# Reading an antibody interface on a Capsicum protein

Our target was a Bet v I/Major latex protein domain-containing protein from Capsicum. The site spanned helices, strands and loops, and it was rich in acidic side chains. Facing it was an antibody Fv, made of a VH and a VL domain.

Here is the target: MRGMKGEILLNMPAEKAWEMYRDNDIISKINPQMLAKAEYVQGDGEPGSLRCFHLGPALSNYVKQSIEKIEKVEEGRLVTYQVIDGDLRKMYNPYIVTFSFIPVQGNSNQCVAEWKAEYEPIAPAIPTPEKARDAALSFLKSFG

And here is the starting Fv: VH: EVKLLESGPGLVAPSESLSITCTISGFSISYVEFSWIRQPPGKGLEWLGVIWDDGTGAFNSLFKSRLSITRDNSKSQVFLEMDSLQTDDTAMYYCAKVRRKNGMKYWGQGTSVTVSS VL: EIVMTQSPKFMSTSIGDRVNITCKATQNIGNGVTWYQQKPGQSPQALIFLASKHFTGVPARFTGSGSGTDFTLTINNVKSEDLADYFCLQLNTTTFTFGSGTKLEIK

In silico complex, binder last:
């Protein structure tokens, strides 16, 4: 199992970033060029829920959609999901992502959004998921 | 673990005021919205109002003139105040976490308020 | 203000039956309906949101349908644990409104 991490500084409190990320209506409106729609096809966001991301035109030549099973939620802090279908599943199996929102010590108006992936390429020629990391962090930058 | 717990006076005399506190644990409430709901014995649910994350709210028009909902984010508390209670205000009072478009999945256990002389 | 007219008020049914509970809104609310189950002595438990989507862990025999003004909760293959009161909630506006409730009893 291989790992990759990335992070970005956000100019908002961690609990606000968390509430935005966990609201499919909010994230579906922030940057339609990257994410056209997020929706639960099963459940309500608790572990066991299935969420479909429909990527926007900026990303659709790389990934058109991704179906995620929510594996773990620590309210206000992190969510872990496994990609179980869609274009990323054709490159990586497993592919497990954790998003975390971490307060900046000494500045409650900022937080660090962390993206972490645990993955295995399906074949040796499959590159590391840098494009997925960069896309995820670029999308989070749209929060503010 | 997400928990909401209502705490109220139990017994209130007619024409007096009601104060109920909802204490929240398991998450920061700074960007979270809450509703108050009541249920008279043997009857249905009545939505009383919501308090948004910015401290403003919306209220059921039947109760608006005597109802106040406030919050103290530093204490993880939301408050319901209601004036001029009558016997038909006897009910179980609940607080609930709001997720817009989904409604209220997480409810407190409720606190019973009886209005009687 | 939006009124939610819920019917029937009371229903007696047998295990294995199909039950329909309806709510009608006084104006178009899209799919902004949530359905609740309340067993005796308990807080309400959420079943269905956005008219037709399941909260996590809700049995498949509960289904929701409708849009606009007419909404239905269907319980297929009623079980003894389904003895409860059922409520719809509208939340497509700045104020919320519960339906009057349906008491479901099992013969």

Numbering runs sequentially along each chain, and binder residues carry a VH or VL label. Keep three parts of the target in mind: a helical stretch from Glu15 to Asp25, a loop from Gly43 to Pro47, and another loop bearing Glu75.

Every structure and outcome here was a prediction, with no measurement behind it. Each variant was made from, and compared with, the best design so far, which I'll call the baseline.

## 1. VH Y31D

We looked first at VH Y31D, and the predicted call was much weaker binding. In CDR-H1, VH Tyr31 had rested against the target's Pro13, Glu15 and Lys16. With aspartate there, the complex could not be modelled with confidence. Losing a broad ring and bringing negative charge near the target's Glu15 may both have hurt. The baseline stood.

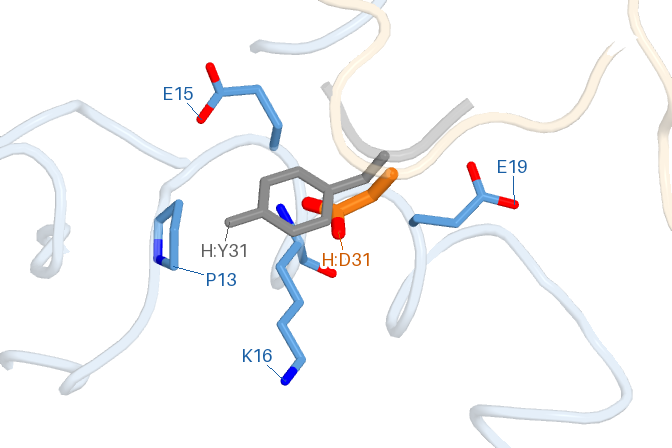
VH Y31D, with the old side chain in gray, the new one in orange, and target Pro13, Glu15, Lys16 and Glu19 in blue. Each close-up shows one of several predicted models, with close polar atoms joined by dashes; the text follows the consensus of the predictions, so the two can differ.

## 2. VL T56R

Introducing VL T56R gave a large decline in predicted binding. VL Thr56, in CDR-L2, had hydrogen-bonded to the target's Asp44 through both backbone and side chain, bonded to its Ser49, and leaned on its Glu46. The variant had no reliable placement. Arginine might seem to suit an acidic loop, but it was probably too long for this close fit. Threonine stayed.

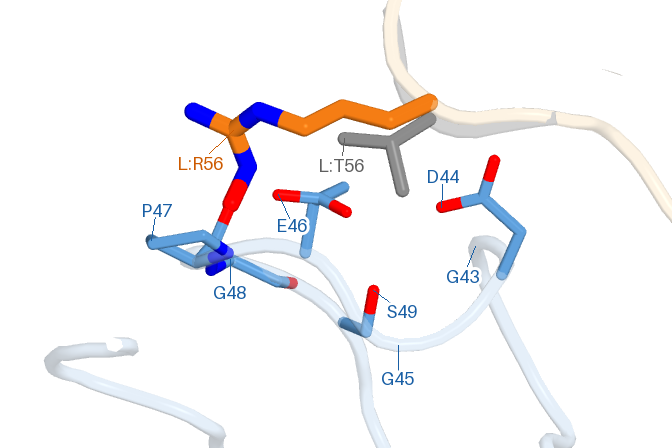
VL T56R beside the target's Gly43 through Ser49.

## 3. VL F49R

After VL F49R, modelled binding deteriorated. VL Phe49, a framework residue, had lain against the target's Gly43 and Asp44, and with arginine the binding geometry became uncertain. Glycine leaves the backbone exposed, offering a surface that a flat ring can cover, and a flexible charged chain likely covered it less well. The mutation was dropped.

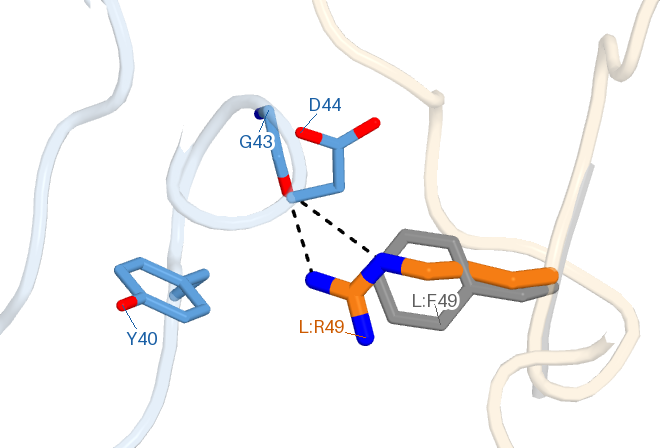
VL F49R with target Tyr40, Gly43 and Asp44.

## 4. VH K105H

Next came VH K105H, predicted to reduce binding sharply. In CDR-H3, VH Lys105 had pressed against the target's Asp44 and formed a salt bridge with it. No dependable complex emerged for the variant. Histidine is shorter and mostly uncharged at neutral pH, so it presumably could not sustain that pairing. We kept lysine.

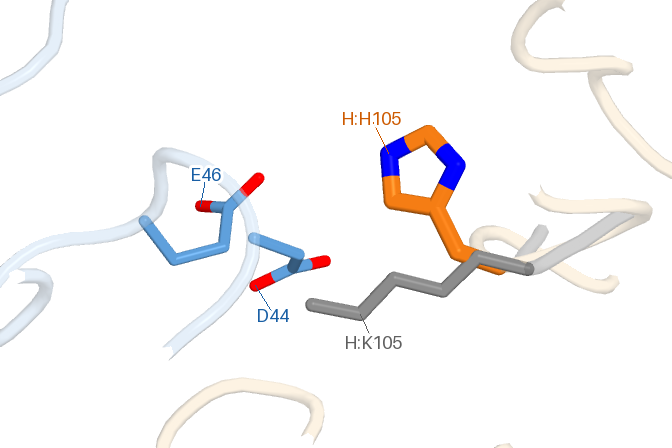
VH K105H with target Asp44 and Glu46.

## 5. VH S28G and VL H54N

With VH S28G and VL H54N, what we got was better predicted binding. VH position 28 only grazed the target's Glu15, before and after. VL His54 had brushed the target's Gly43 and Asp44, while asparagine brushed Gly43 alone.

The gain appeared nearby, where VH Ser30 now hydrogen-bonded to the target's Glu15 through backbone and side chain. Glycine may have let CDR-H1 adjust, but neither mutation was tested alone. Both entered the baseline.

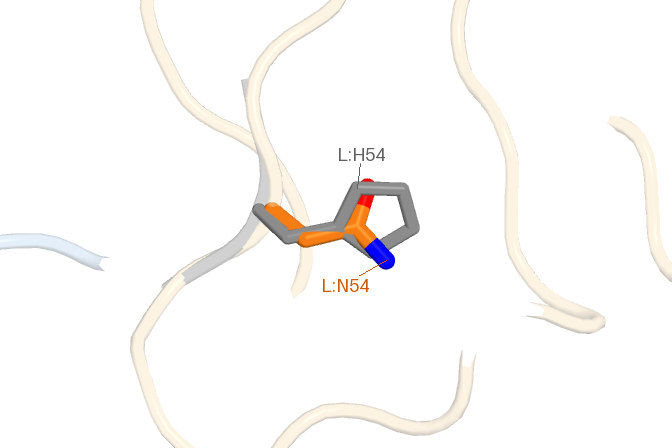
VL H54N, with no target residue close enough to draw.

## 6. VL F49N

Computed binding after VL F49N fell steeply. The ring that had covered the target's Gly43 and Asp44 was gone, and the Fv could not be placed reliably. A small polar side chain had now fared poorly here, as had a long charged one, suggesting that the aromatic surface mattered. Phenylalanine remained.

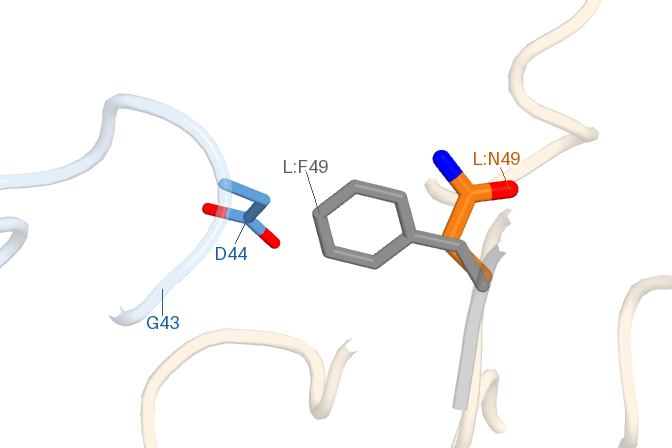
VL F49N with target Gly43 and Asp44.

## 7. VH F27R and VH Y31N

We then looked at VH F27R with VH Y31N, and the prediction was far weaker binding. VH Phe27 had contacted the target's Glu75, while VH Tyr31 in this baseline spanned the target's Pro13, Glu15, Lys16 and Glu19. The variant gave no trustworthy arrangement. Stripping both rings from CDR-H1 probably cost packing, though we could not divide the blame. Neither mutation was kept.

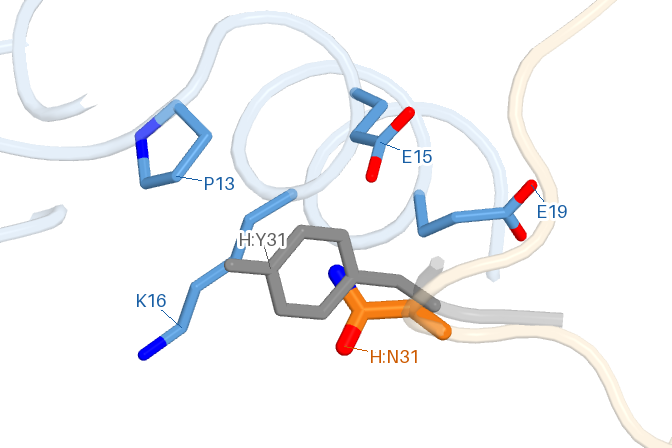
VH Y31N with target Pro13, Glu15, Lys16 and Glu19.

## 8. VH Y31N and VH K105L

Introducing VH Y31N with VH K105L brought a large drop in expected binding. Asparagine offered less surface than the tyrosine that had lain along the target's helix, and leucine could not replace the salt bridge to its Asp44. Either loss would fit the earlier results, but the complex was too uncertain to show new contacts. The baseline held.

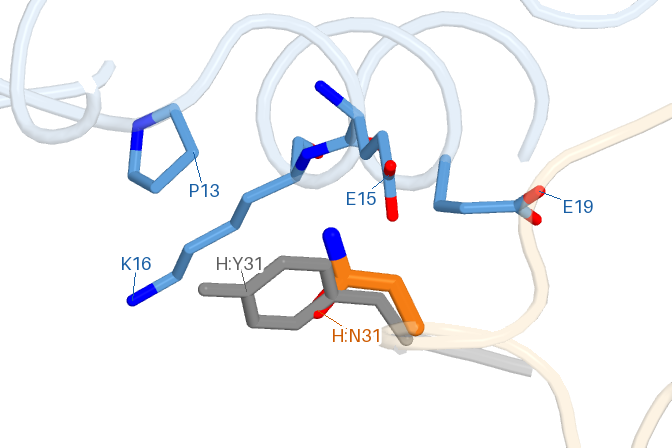
VH Y31N, laid onto the earlier design's pose, with target Pro13, Glu15, Lys16 and Glu19.

## 9. VH N102F

Predicted binding after VH N102F improved greatly. VH Asn102, in CDR-H3, had made no consistent contact, whereas phenylalanine settled against the target's Asp44. VH Arg99 also regained a hydrogen bond, seen in the starting design, to that residue's backbone.

In exchange, VH Val32 left the target's Glu19, and VH Lys105 lost its packing against Asp44 while keeping the salt bridge. The added ring plausibly gave a closer fit around the target loop. This became the baseline.

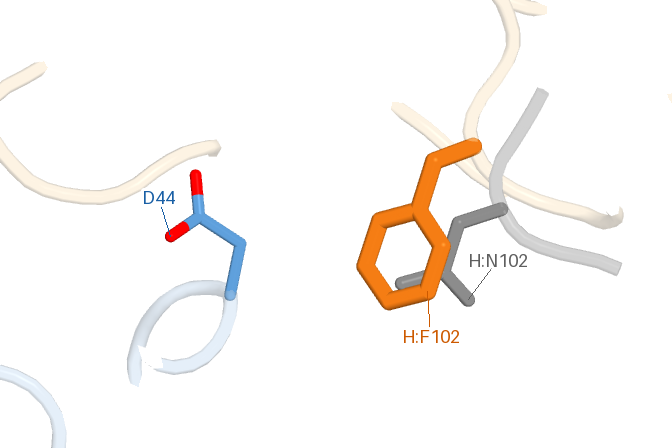
VH N102F with target Asp44.

## 10. VL I29V

For VL I29V, the predicted call was essentially no change in binding. Neither side chain at this CDR-L1 position engaged the target steadily, so trimming a carbon apparently mattered little. VH Lys105 recovered its packing against the target's Asp44, without evident benefit. The mutation was not carried forward.

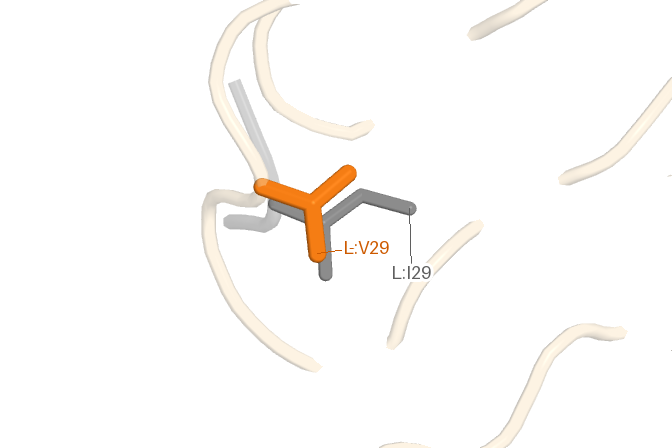
VL I29V, with no target residue near enough to show.

## 11. VH K105Y and VL F55Y

Putting in VH K105Y and VL F55Y produced a steep decline in modelled binding. VH Lys105 had paired with the target's Asp44, and VL Phe55 had rested against that same residue. The variant's placement was unresolved. Every replacement for this lysine had given up its dependable positive charge, a likely cause, although the new VL hydroxyl could also have contributed. Both were discarded.

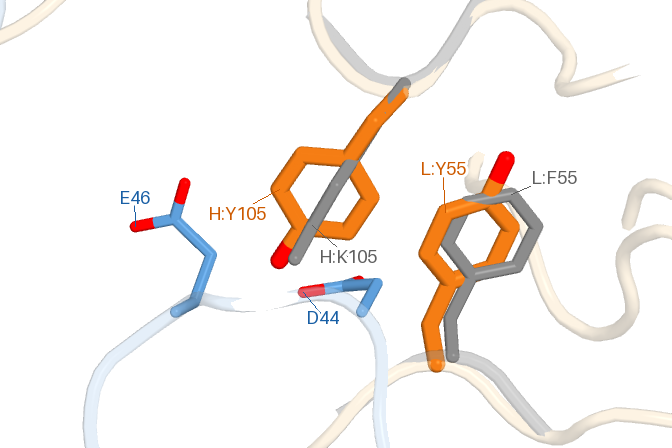
VL F55Y and VH K105Y, laid onto the earlier design's pose, with target Asp44 and Glu46.

## 12. VH R99S

After VH R99S, computed binding deteriorated badly. VH Arg99 had reached from CDR-H3 to hydrogen-bond with the backbone of the target's Asp44. Serine, presumably too short, made no lasting contact. VL Thr56 also lost its backbone hydrogen bond to Asp44, and a new salt bridge from VH Lys105 to the target's Glu46 did not compensate. Arginine stayed.

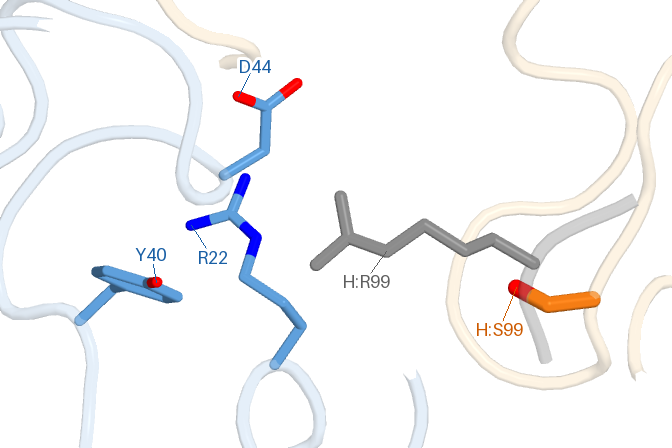
VH R99S with target Arg22, Tyr40 and Asp44.

## 13. VH E33P

We turned to VH E33P, and the prediction was enhanced binding. Neither glutamate nor proline held a steady contact with the target, but the neighbouring VH Val32 returned to the target's Glu19. Proline may have steadied CDR-H1, or removing a negative charge may have eased the approach to an acidic surface. The contacts could not settle which. VH E33P joined the baseline.

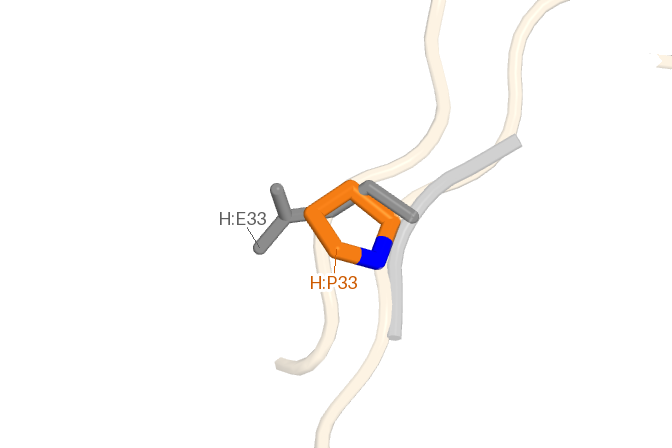
VH E33P, with no target residue within drawing range.

## 14. VH F27N and VL N54Q

Introducing VH F27N and VL N54Q gave a decline in predicted binding. Where VH Phe27 had leaned on the target's Glu75, asparagine hydrogen-bonded to that residue's backbone and touched the adjacent Gly76. VL position 54 still only skimmed the target's Gly43.

VH Ile29 gained a backbone hydrogen bond to the target's Glu15, but VH Ser30 lost its side-chain bond there, and VH Val32 left the target's Glu19. The new bonds apparently did not repay those losses. Neither mutation was isolated, and neither was kept.

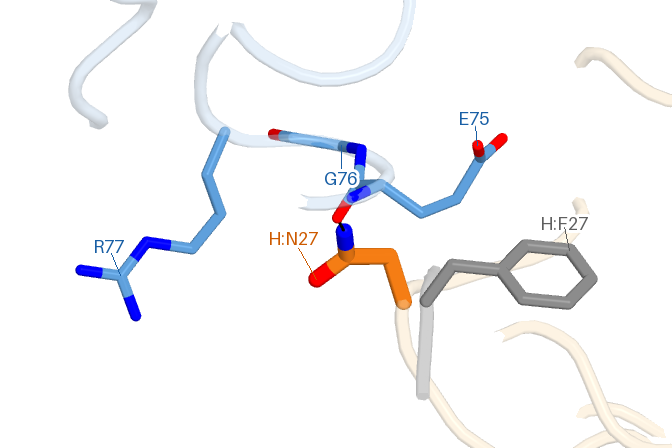
VH F27N with target Glu75, Gly76 and Arg77.

## 15. VH R99Y

Modelled binding after VH R99Y worsened greatly. The hydrogen bond to the backbone of the target's Asp44 vanished, tyrosine found no stable partner, and VH Val32 lost the target's Glu19. With both small and bulky replacements faring poorly, arginine's reach, charge and hydrogen bonding seemed more important than size alone. The baseline was unchanged.

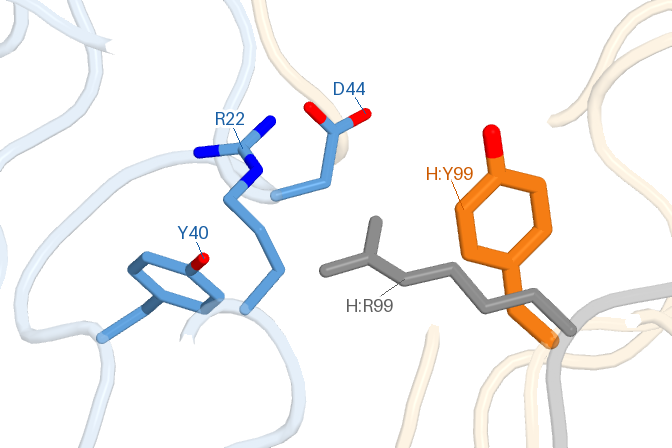
VH R99Y with target Arg22, Tyr40 and Asp44.

## 16. VH I29Y and VL F55Y

We looked at VH I29Y with VL F55Y, and the predicted call was much reduced binding. VH position 29 still grazed the target's Glu15, and VL Tyr55 lay against its Asp44, as phenylalanine had. VH Gly28 gained a backbone hydrogen bond to the target's Glu15, while VH Tyr31 lost contact with its Glu19. These modest shifts did not explain so large a drop, or single out either mutation. Both were set aside.

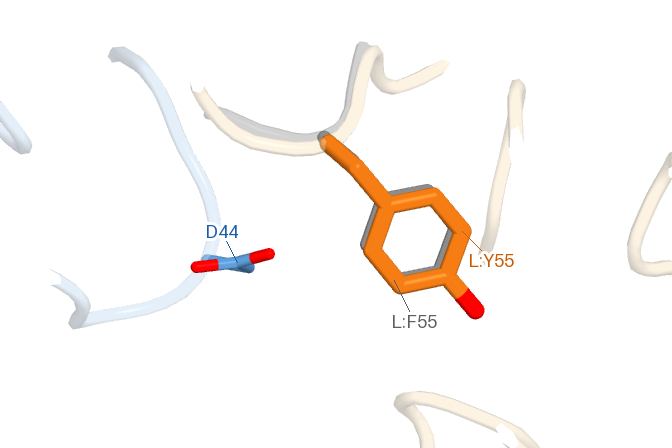
VL F55Y with target Asp44.

## 17. VL F55T

With VL F55T, what we got was weaker predicted binding. The CDR-L2 ring had sat against the target's Asp44, whereas threonine scarcely reached that residue or Gly43. Next door, VL Thr56 lost its backbone hydrogen bond to Asp44, although VH Lys105 gained contact with the target's Glu46. The ring probably both covered the loop and positioned its neighbour. Phenylalanine was retained.

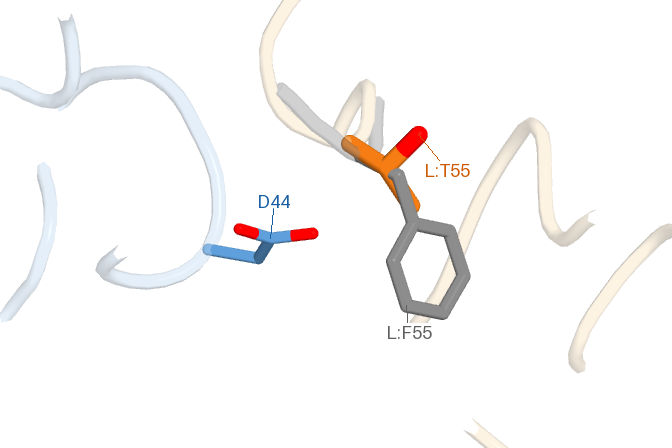
VL F55T with target Asp44.

## What the target wanted

The best design carried VH S28G, VH E33P, VH N102F and VL H54N. Its interface was modelled with confidence, and its predicted binding was far better than at the start.

Here is its sequence: VH: EVKLLESGPGLVAPSESLSITCTISGFGISYVPFSWIRQPPGKGLEWLGVIWDDGTGAFNSLFKSRLSITRDNSKSQVFLEMDSLQTDDTAMYYCAKVRRKFGMKYWGQGTSVTVSS VL: EIVMTQSPKFMSTSIGDRVNITCKATQNIGNGVTWYQQKPGQSPQALIFLASKNFTGVPARFTGSGSGTDFTLTINNVKSEDLADYFCLQLNTTTFTFGSGTKLEIK

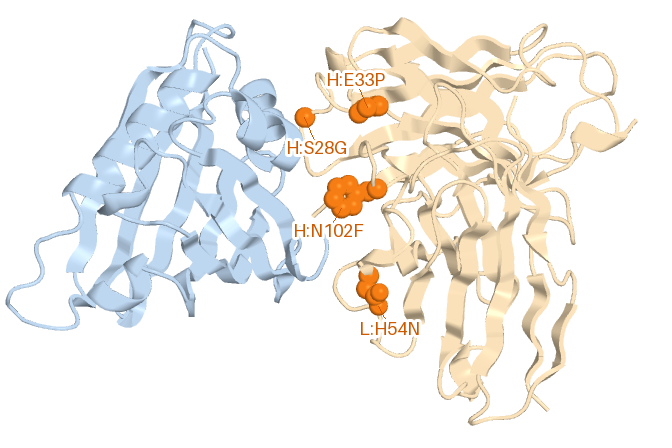
The whole final complex, with the target in pale blue, the binder in pale orange, and side chains that differ from the start as orange spheres.

So what should you take away? The predictions favored surrounding the target's Asp44 with complementary chemistry: positive charge at VH Lys105, a long hydrogen-bond donor at VH Arg99, a compact hydroxyl side chain at VL Thr56, and phenylalanines at VH 102, VL 49 and VL 55.

Along the target's Glu15 to Glu19, they favored an aromatic VH Tyr31, flanked by hydrogen bonding from VH Ser30 and packing from VH Val32, with proline at VH 33. VH Phe27 and VH Lys97 met the target's Glu75, VH Lys101 paired with its Asp25, and VH Tyr106 bonded to its Glu46, though the last three binder positions were never varied.

The predictions disfavored trading interface rings for polar or charged side chains, replacing VH Arg99 or VH Lys105, and putting a long side chain at VL 56. Even on this acidic surface, every variant that added an arginine fared worse. What they favored was keeping the established charge pairs and adding aromatic packing beside them.